# Substitutions in a minibinder against a MOFRL domain-containing protein

The target was a MOFRL domain-containing protein from Pseudomonadota.

Target sequence: MIGSGLLFPAPAEADFHWQIVANNQQMLQAMADSGLHKVIRIVPERLEGNAEKAAQNCVDYLRKKSRGIYLWGGETTVNLPENPGRGGRNQHLALAAAIHLQGEKKIHLLAIGSDGTDGVSDDAGALVDGATLARGKLAGLEAKAYLQQADAGTFLEASGDLVSTGPTGTNVMDVVIGLKR

Starting minibinder sequence: MKKEEEEKEAIKEAAKFLKETKEFLEEFLSDEDSEDFEKKYRKKLRDFLVRLFIFIFKIFILEMKFEN

The two are predicted to dock like this:
């Protein structure tokens, strides 16, 4: 069972189902071919390079664009400190984005890995918004310190923004979904 | 399933998801009074976005079967 609500379960083994070995471009093209391009827009710039810079780029893009849903695919990196904390590159990207989103009322950003995990974390990623930092501060935490220690998972757990899907059975790429109201 | 039948199922599934996505967006984006929005809709938004992510995954499964 994925998440807490209205979602269908993860793919099950059946006559119709089997494992996926697909690249980032195939995932994005499949979205376009399904007709969702009229509702959801695929961003041509890929997620690549440093996760903190990618987060800034995603937020900057969303601030300039009209209301809607925007989709990025790719893979980023994190410069790890000597003793890194909890969470992988998706949670790191999400916390970095939350810092750029502070106070923003109309933007929500989901960063999530396709295999249902993110580094050594059982959480697949995080959904952040302009109140994420304030929620974590109520728990006594300051976001930048946790970002510097690659410990985004601890902050995002305290802010209540972690997302779990369970294992997905694939590891295709990382995805960012931005929603602008 | 034959390739033609599988494409037919994939189109129906995508059309259903597109309709649900449009209805959600109309409801979600029409809320001009956003002060309580995050408290009321944060869980619903989380569930929707995770569902969208899972739908992307299902599309890749179906597309790979049709290409082979």
């Amino acid at each position: 069972m994925i998440g807490s609500g209205l979602l269908f379960p993860a793919p099950a083994e059946a006559d119709f189902h089997w494992q996926i070995v697909a690249n980032n471009q195939q995932m994005l093209q499949a979205m376009a071919d399904s007709g969702l391009h009229k509702v959801i827009r695929i961003v041509p710039e890929r997620l690549e390079g440093n996760a903190e810079k990618a987060a800034q780029n995603c937020v900057d893009y969303l601030r300039k664009k009209s209301r809607g849903i925007y989709l990025w695919g790719g893979e980023t990196t994190v410069n790890l400190p000597e003793n890194p904390g909890r969470g992988g590159r998706n949670q790191h990207l999400a916390l970095a984005a939350a810092i750029h989103l502070q106070g923003e009322k109309k933007i929500h950003l989901l960063a999530i890995g396709s295999d249902g995990t993110d580094g050594v974390s059982d959480d697949a990623g995080a959904l952040v918004d302009g109140a994420t930092l304030a929620r974590g501060k109520l728990a006594g935490l300051e976001a930048k310190a946790y970002l510097q220690q690659a410990d985004a998972g601890t902050f995002l757990e305290a802010s209540g923004d972690l997302v779990s899907t369970g294992p997905t059975g694939t590891n295709v790429m990382d995805v960012v979904i931005g929603l602008k109201r | 399933m034959k390739k033609e039948e599988e494409e037919k199922e994939a189109i129906k599934e995508a059309a259903k998801f597109l309709k649900e996505t449009k209805e959600f967006l109309e409801e979600f984006l029409s809320d001009e009074d956003s002060e309580d929005f995050e408290k009321k809709y944060r869980k619903k938004l989380r569930d929707f976005l995770v569902r969208l992510f899972i739908f992307i995954f299902k599309i890749f499964i179906l597309e790979m079967k049709f290409e082979n």

All structures and outcomes below are predictions from a structural model and have not been verified by experiment.

## Step 1. Positions 17, 37 and 46

The starting binder was changed from F to H at position 17, F to W at position 37 and R to Y at position 46. F17 had no stable target contact, F37 lay against target R181, and R46 touched target L127 and V163 while hydrogen bonding to the G160 backbone.

The variant ranked worse, and the starting design remained the parent. No reliable binding geometry emerged. Disturbing the contacts of binder F37 or R46 may have contributed, but the three effects could not be separated.

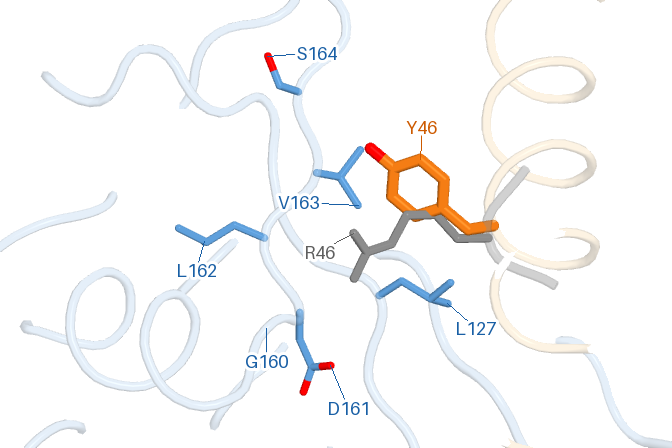
R to Y at position 46 near target L127, G160 and V163, with the old side chain in gray, the new one in orange and target residues in blue. The close-ups each come from a single predicted structure, whose polar contacts are dashed; only those that persist from model to model count as bonds in the text.

## Step 2. Position 35

The substitution was E to D at position 35, a site in the binder's second helix with no persistent target contact.

The rank was essentially unchanged, and the parent was kept. D35 also lacked a steady partner. The binder shifted, bringing its F37 against target H108 and its R42 into a salt bridge with target D129. Shortening an unengaged side chain while keeping its charge apparently mattered little.

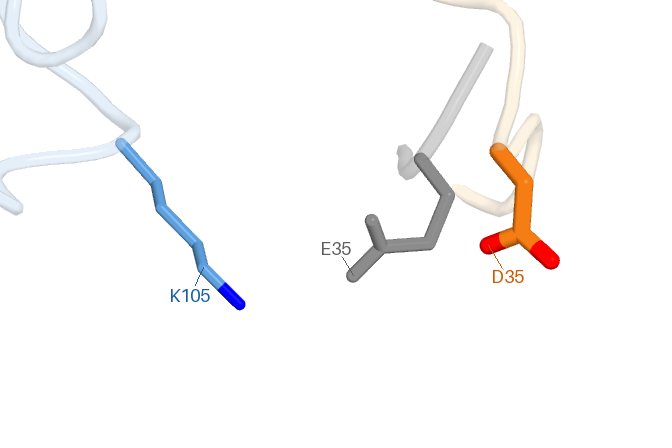
E to D at position 35, shown with target K105.

## Step 3. Positions 29 and 49

This step combined L to D at position 29 with L to E at position 49. In the binder's loop, L29 touched target R181 and hydrogen bonded through its backbone to target R67. In the second helix, L49 rested on target L110 and L127.

The pair was computed to be unfavorable and was dropped. The binder could no longer be placed with confidence. A carboxylate facing two target leucines would lose water without gaining a polar partner, making E49 a plausible cause, although D29 may have shared the blame.

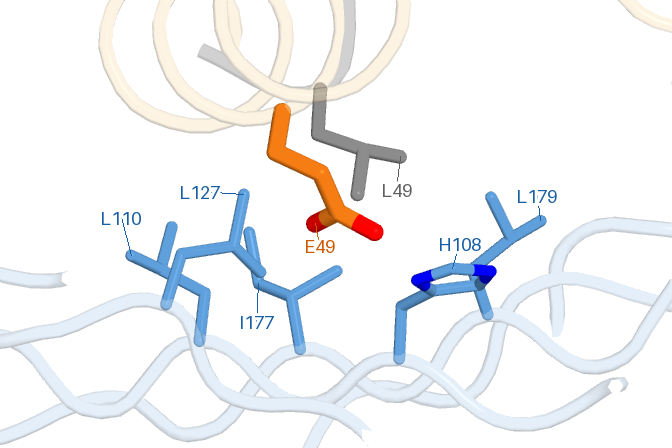
L to E at position 49, with target H108, L110, L127, I177 and L179.

## Step 4. Positions 53 and 54

Two neighbors in the second helix were replaced, F to H at position 53 and I to M at position 54. F53 sat against target I112, S114 and V175, whereas I54 had no lasting contact.

The modelled interaction got weaker, and the parent stood. No dependable bound arrangement was found. The more polar histidine may have suited the largely aliphatic patch poorly, but it was not tested apart from M54.

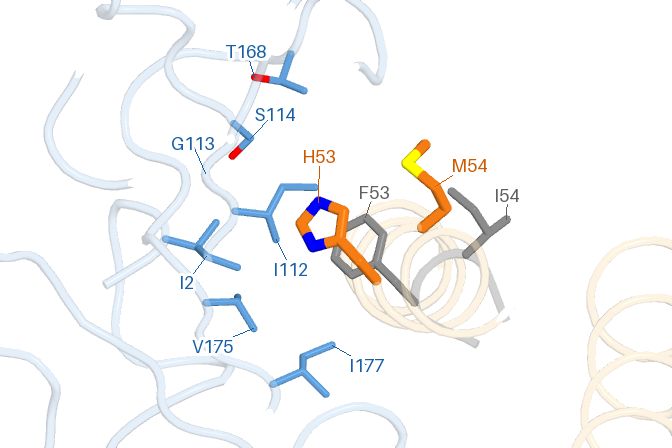
F to H at position 53 and I to M at position 54, near target I112, S114 and V175.

## Step 5. Positions 28 and 53

The substitutions were F to V at position 28 and F to Y at position 53. F28, in the first helix, contacted target L179 and R181, and F53 covered target I112, S114 and V175.

This design ranked level with the parent and was not adopted. V28 only grazed target R181. Y53 still met target I112 and V175 and added hydrogen bonds to the G113 and S114 backbone. As the binder moved, its L18, F37 and L45 reached target S34, H108 and L179, respectively. These gains may have offset the packing lost at position 28.

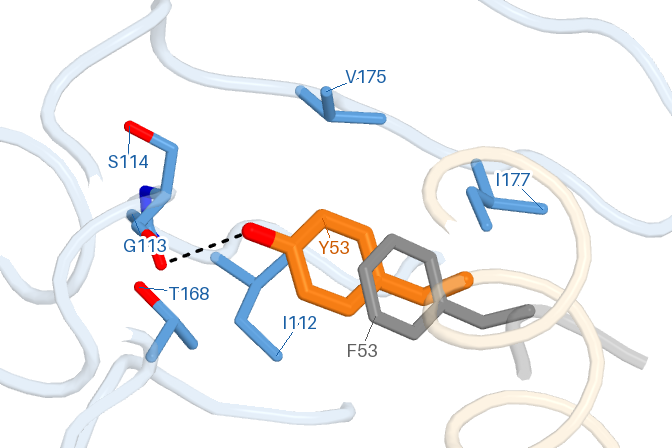
F to Y at position 53, with target I112, G113, S114 and V175.

## Step 6. Positions 38, 56 and 57

The second helix received E to M at position 38, I to Y at position 56 and F to R at position 57. E38 lay near the like charge of target D129, I56 touched target L71, and F57 touched target T170.

The combination was computed to be favorable and became the parent. M38 brushed target H108 and R181, Y56 spanned target L71, M173 and V175, and R57 hydrogen bonded to the target T170 backbone. The repositioned binder gained contacts from I11 to target M27, D31 to target R67 and E32 to target R181, while its F37 left R181. Relief of charge repulsion and broader hydrophobic coverage were both plausible reasons, though neither was isolated.

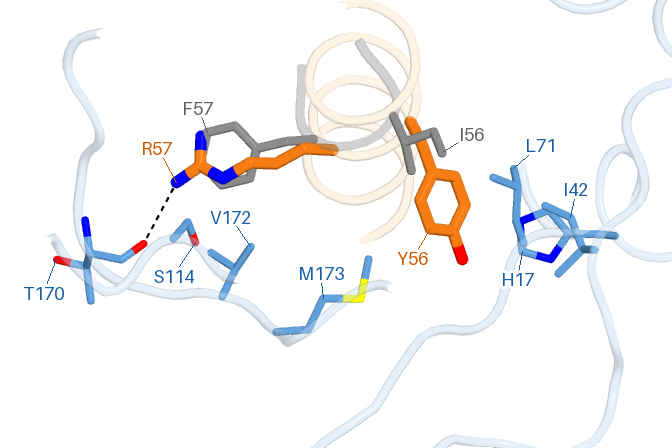
I to Y at position 56 and F to R at position 57 near target L71, T170 and M173, with the old binder overlaid on the new pose.

## Step 7. Position 57

Next came R to K at position 57, where the arginine had donated a hydrogen bond to the backbone of target T170.

The modelled interaction held about steady, so arginine stayed. In a shifted arrangement, K57 lay against target S114 and hydrogen bonded to its backbone, as well as to the backbone and side chain of target T168. This polar region seemed to offer either flexible cation comparable partners.

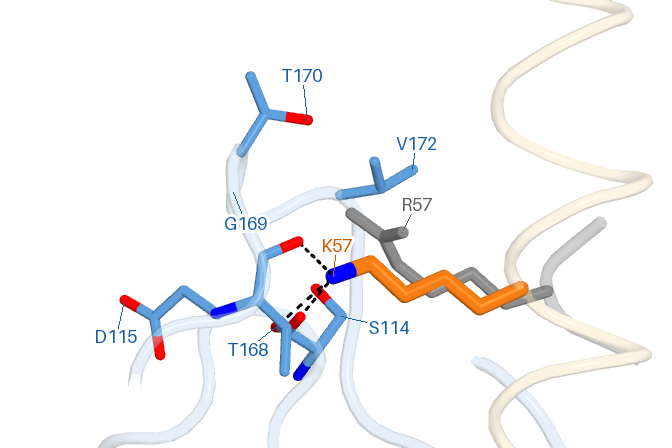
R to K at position 57, with target S114, T168 and T170.

## Step 8. Position 26

A charge in the first helix was reversed by E to R at position 26. The glutamate had no regular partner on the target.

The substitution was computed to be neutral and was not carried forward. R26 likewise stayed unengaged, and binder I11 lost its contact with target M27. The site probably lay too far outside the interface for its charge to matter.

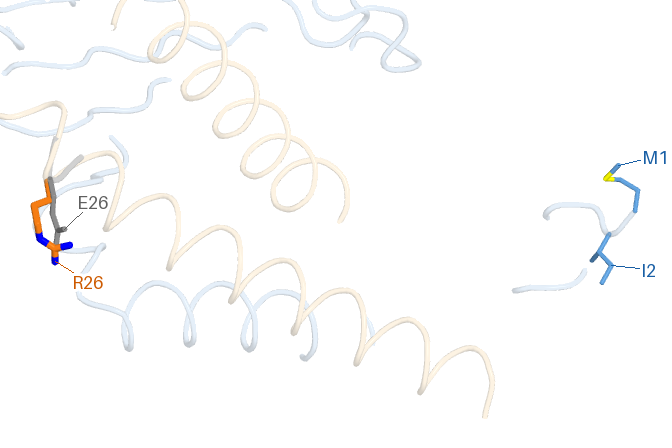
E to R at position 26, shown with target M1 and I2.

## Step 9. Position 22

The first helix was changed from K to E at position 22, where the lysine made no sustained target contact.

The variant ranked about the same, leaving the parent in place. E22 only skimmed target L36. With a shift of the binder, M38 and I61 gained packing against target R181 and V172, while I11, Y56 and E63 lost it with target M27, V175 and I20. These exchanges may have roughly cancelled.

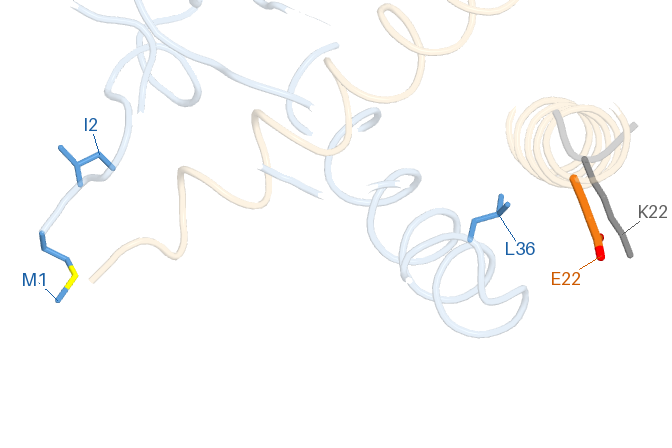
K to E at position 22, with target M1, I2 and L36.

## Step 10. Positions 25, 31 and 57

This step made L to I at position 25, D to P at position 31 and R to I at position 57. L25, in the first helix, lightly touched target L36, V39 and I69. Loop residue D31 formed a salt bridge with target R67, and R57 bonded to the target T170 backbone.

There was no clear change in rank, and none of the three was kept. I25 settled against target V39, I40 and I69, P31 had no steady contact, and I57 leaned on target S114. Other contacts came and went as the binder moved. Added packing may have compensated for the lost polar bonds, neither of which appeared indispensable.

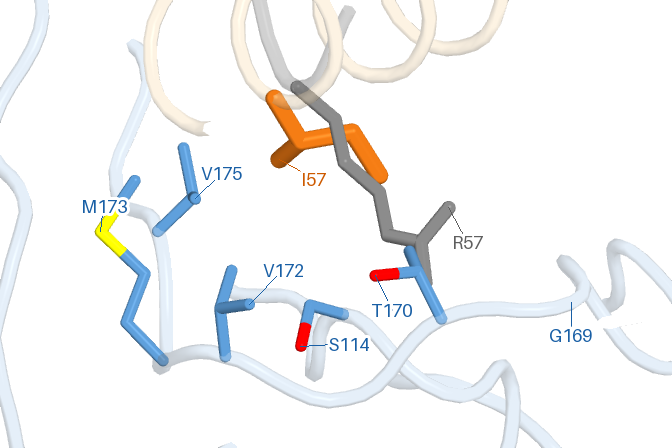
R to I at position 57, with target S114, T170 and V172.

## Step 11. Position 46

The single substitution was R to E at position 46 in the second helix. In the parent, this arginine lay across target L127 and V163.

The modelled interaction got stronger, and the variant became the parent. E46 retained only the V163 contact. The binder shifted so that its D33 packed against target K105 and its S34 hydrogen bonded to the K105 backbone. Binder D31 lost its salt bridge to target R67, and binder L49 left target L127. Since E46 formed no salt bridge itself, the benefit was probably indirect, perhaps arising from the new seating against K105.

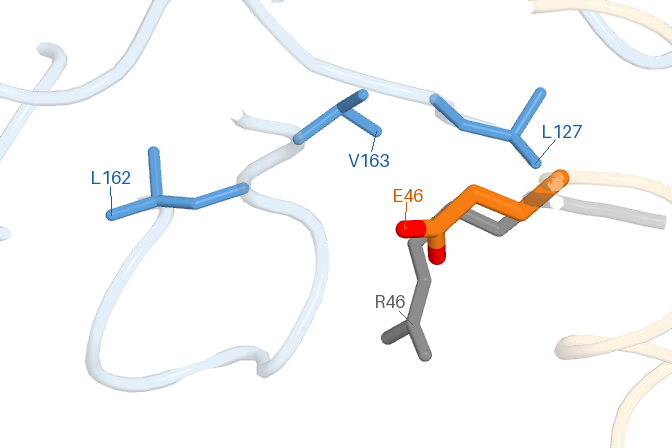
R to E at position 46, with target L127, L162 and V163.

## Step 12. Positions 28, 35 and 53

The changes were F to W at position 28, E to Q at position 35 and F to M at position 53. F28 contacted target L179, E35 just reached target A131, and F53 rested on target I112 and V175.

The design ranked far worse and was discarded. W28 touched target I69, L179 and R181, M53 touched target I112, S114 and V175, and Q35 had no stable partner. The binder moved, and its S34 stopped packing against target K105. These contacts did not readily explain so large a drop. Extra bulk at position 28 or loss of the ring at position 53 may have contributed.

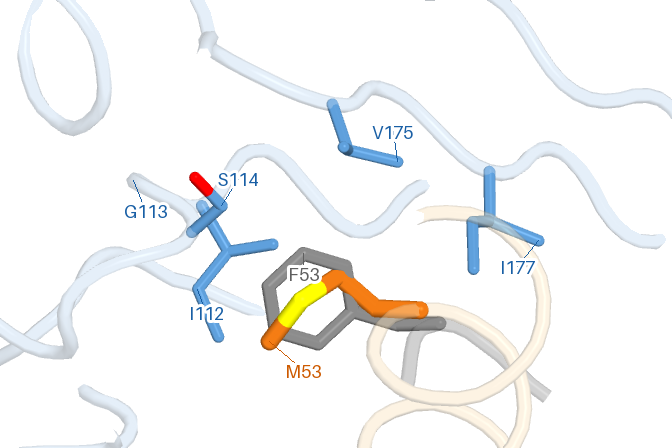
F to M at position 53, with target I112, S114 and V175.

## Step 13. Positions 17 and 52

Each helix took one substitution, F to L at position 17 and L to I at position 52. F17 had no consistent target contact, while L52 met target I40, L71 and I177.

The pair ranked better and was carried forward as the parent. L17 engaged target L36 and I40, and I52 contacted target I40, I69 and I177. The first helix resettled, bringing binder A10 onto target Q26 and M27 and moving binder A14 from target M27 to A30. Binder L18 and T21 lost target M31 and L36, respectively. The two new side chains may have fitted together better around target I40, although neither was tested alone.

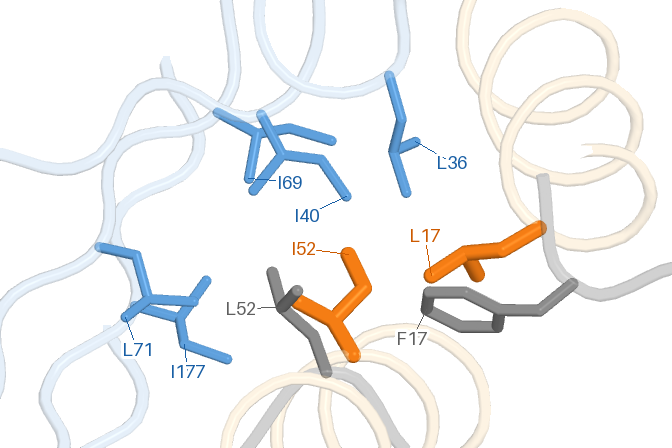
L to I at position 52 and F to L at position 17, with target L36, I40, I69, L71 and I177.

## Step 14. Positions 15, 17 and 35

This step introduced A to L at position 15, L to E at position 17 and E to D at position 35. In the first helix, A15 grazed target S34 and L17 lay on target L36 and I40. E35 touched target A131.

The set was computed to be strongly unfavorable, and the parent was retained. L15 reached target M27 and A30, but E17 and D35 had no steady contacts. The binder shifted, and its A10 and A14 lost their packing against target Q26, M27 and A30. D35 had been tolerated in the starting design, so the likelier causes were a charge facing hydrophobic residues at position 17 and crowding at position 15.

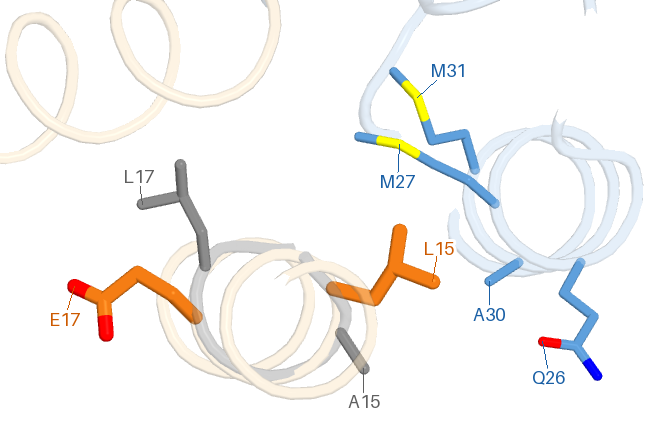
A to L at position 15 and L to E at position 17 near target Q26, M27, A30 and M31, with the old binder overlaid on the new pose.

## Step 15. Position 51

The second helix was changed from R to L at position 51, a site with no persistent target contact.

The modelled interaction got weaker, and arginine was kept. L51 did not engage the target either, but binder K58 lost its contacts with target N24 and M27, and binder F60 left target I42. R51 may have helped position this part of the binder, though its own contacts offered no explanation.

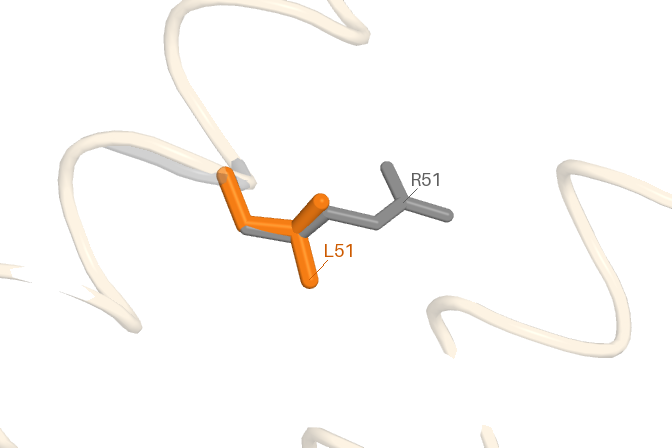
R to L at position 51, with no target residue near enough to be drawn.

## The final design and what the predictions favor

The best design came from step 13 and ranked far better than the start, with a confidently predicted interface. It carried F to L at position 17, E to M at position 38, R to E at position 46, L to I at position 52, I to Y at position 56 and F to R at position 57.

Final sequence: MKKEEEEKEAIKEAAKLLKETKEFLEEFLSDEDSEDFMKKYRKKLEDFLVRIFIFYRKIFILEMKFEN

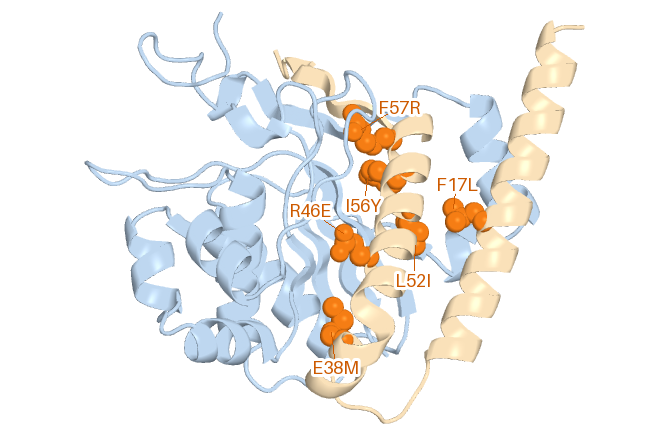
The whole final complex, with the target in pale blue, the binder in pale orange and side chains that differ from the start as orange spheres.

The predictions favored a broad hydrophobic face. Aliphatic residues at binder positions 17, 49 and 52 covered target L36, I40, I69, L110 and I177. Aromatic rings at positions 53 and 56 covered target I112, V175, L71 and M173, with tyrosine apparently tolerated at 53. Binder residues 59 to 67, which were never varied, added backbone hydrogen bonds along target D15 to N24.

Around this core, the preferred design had uncharged methionine at position 38, glutamate rather than arginine at 46, and arginine retained at 51. Binder R42 paired with target D161, and binder D31, D33 and S34 engaged target K105 and K106. Position 57 accepted lysine or, with other changes, isoleucine, and positions 22 and 26 tolerated charge reversal.

The predictions argued against leucine at position 51. More tentatively, because these substitutions were tried only in combination, they disfavored charged or polar residues at positions 17 and 49, histidine or methionine at 53, and added bulk at 15 or 28.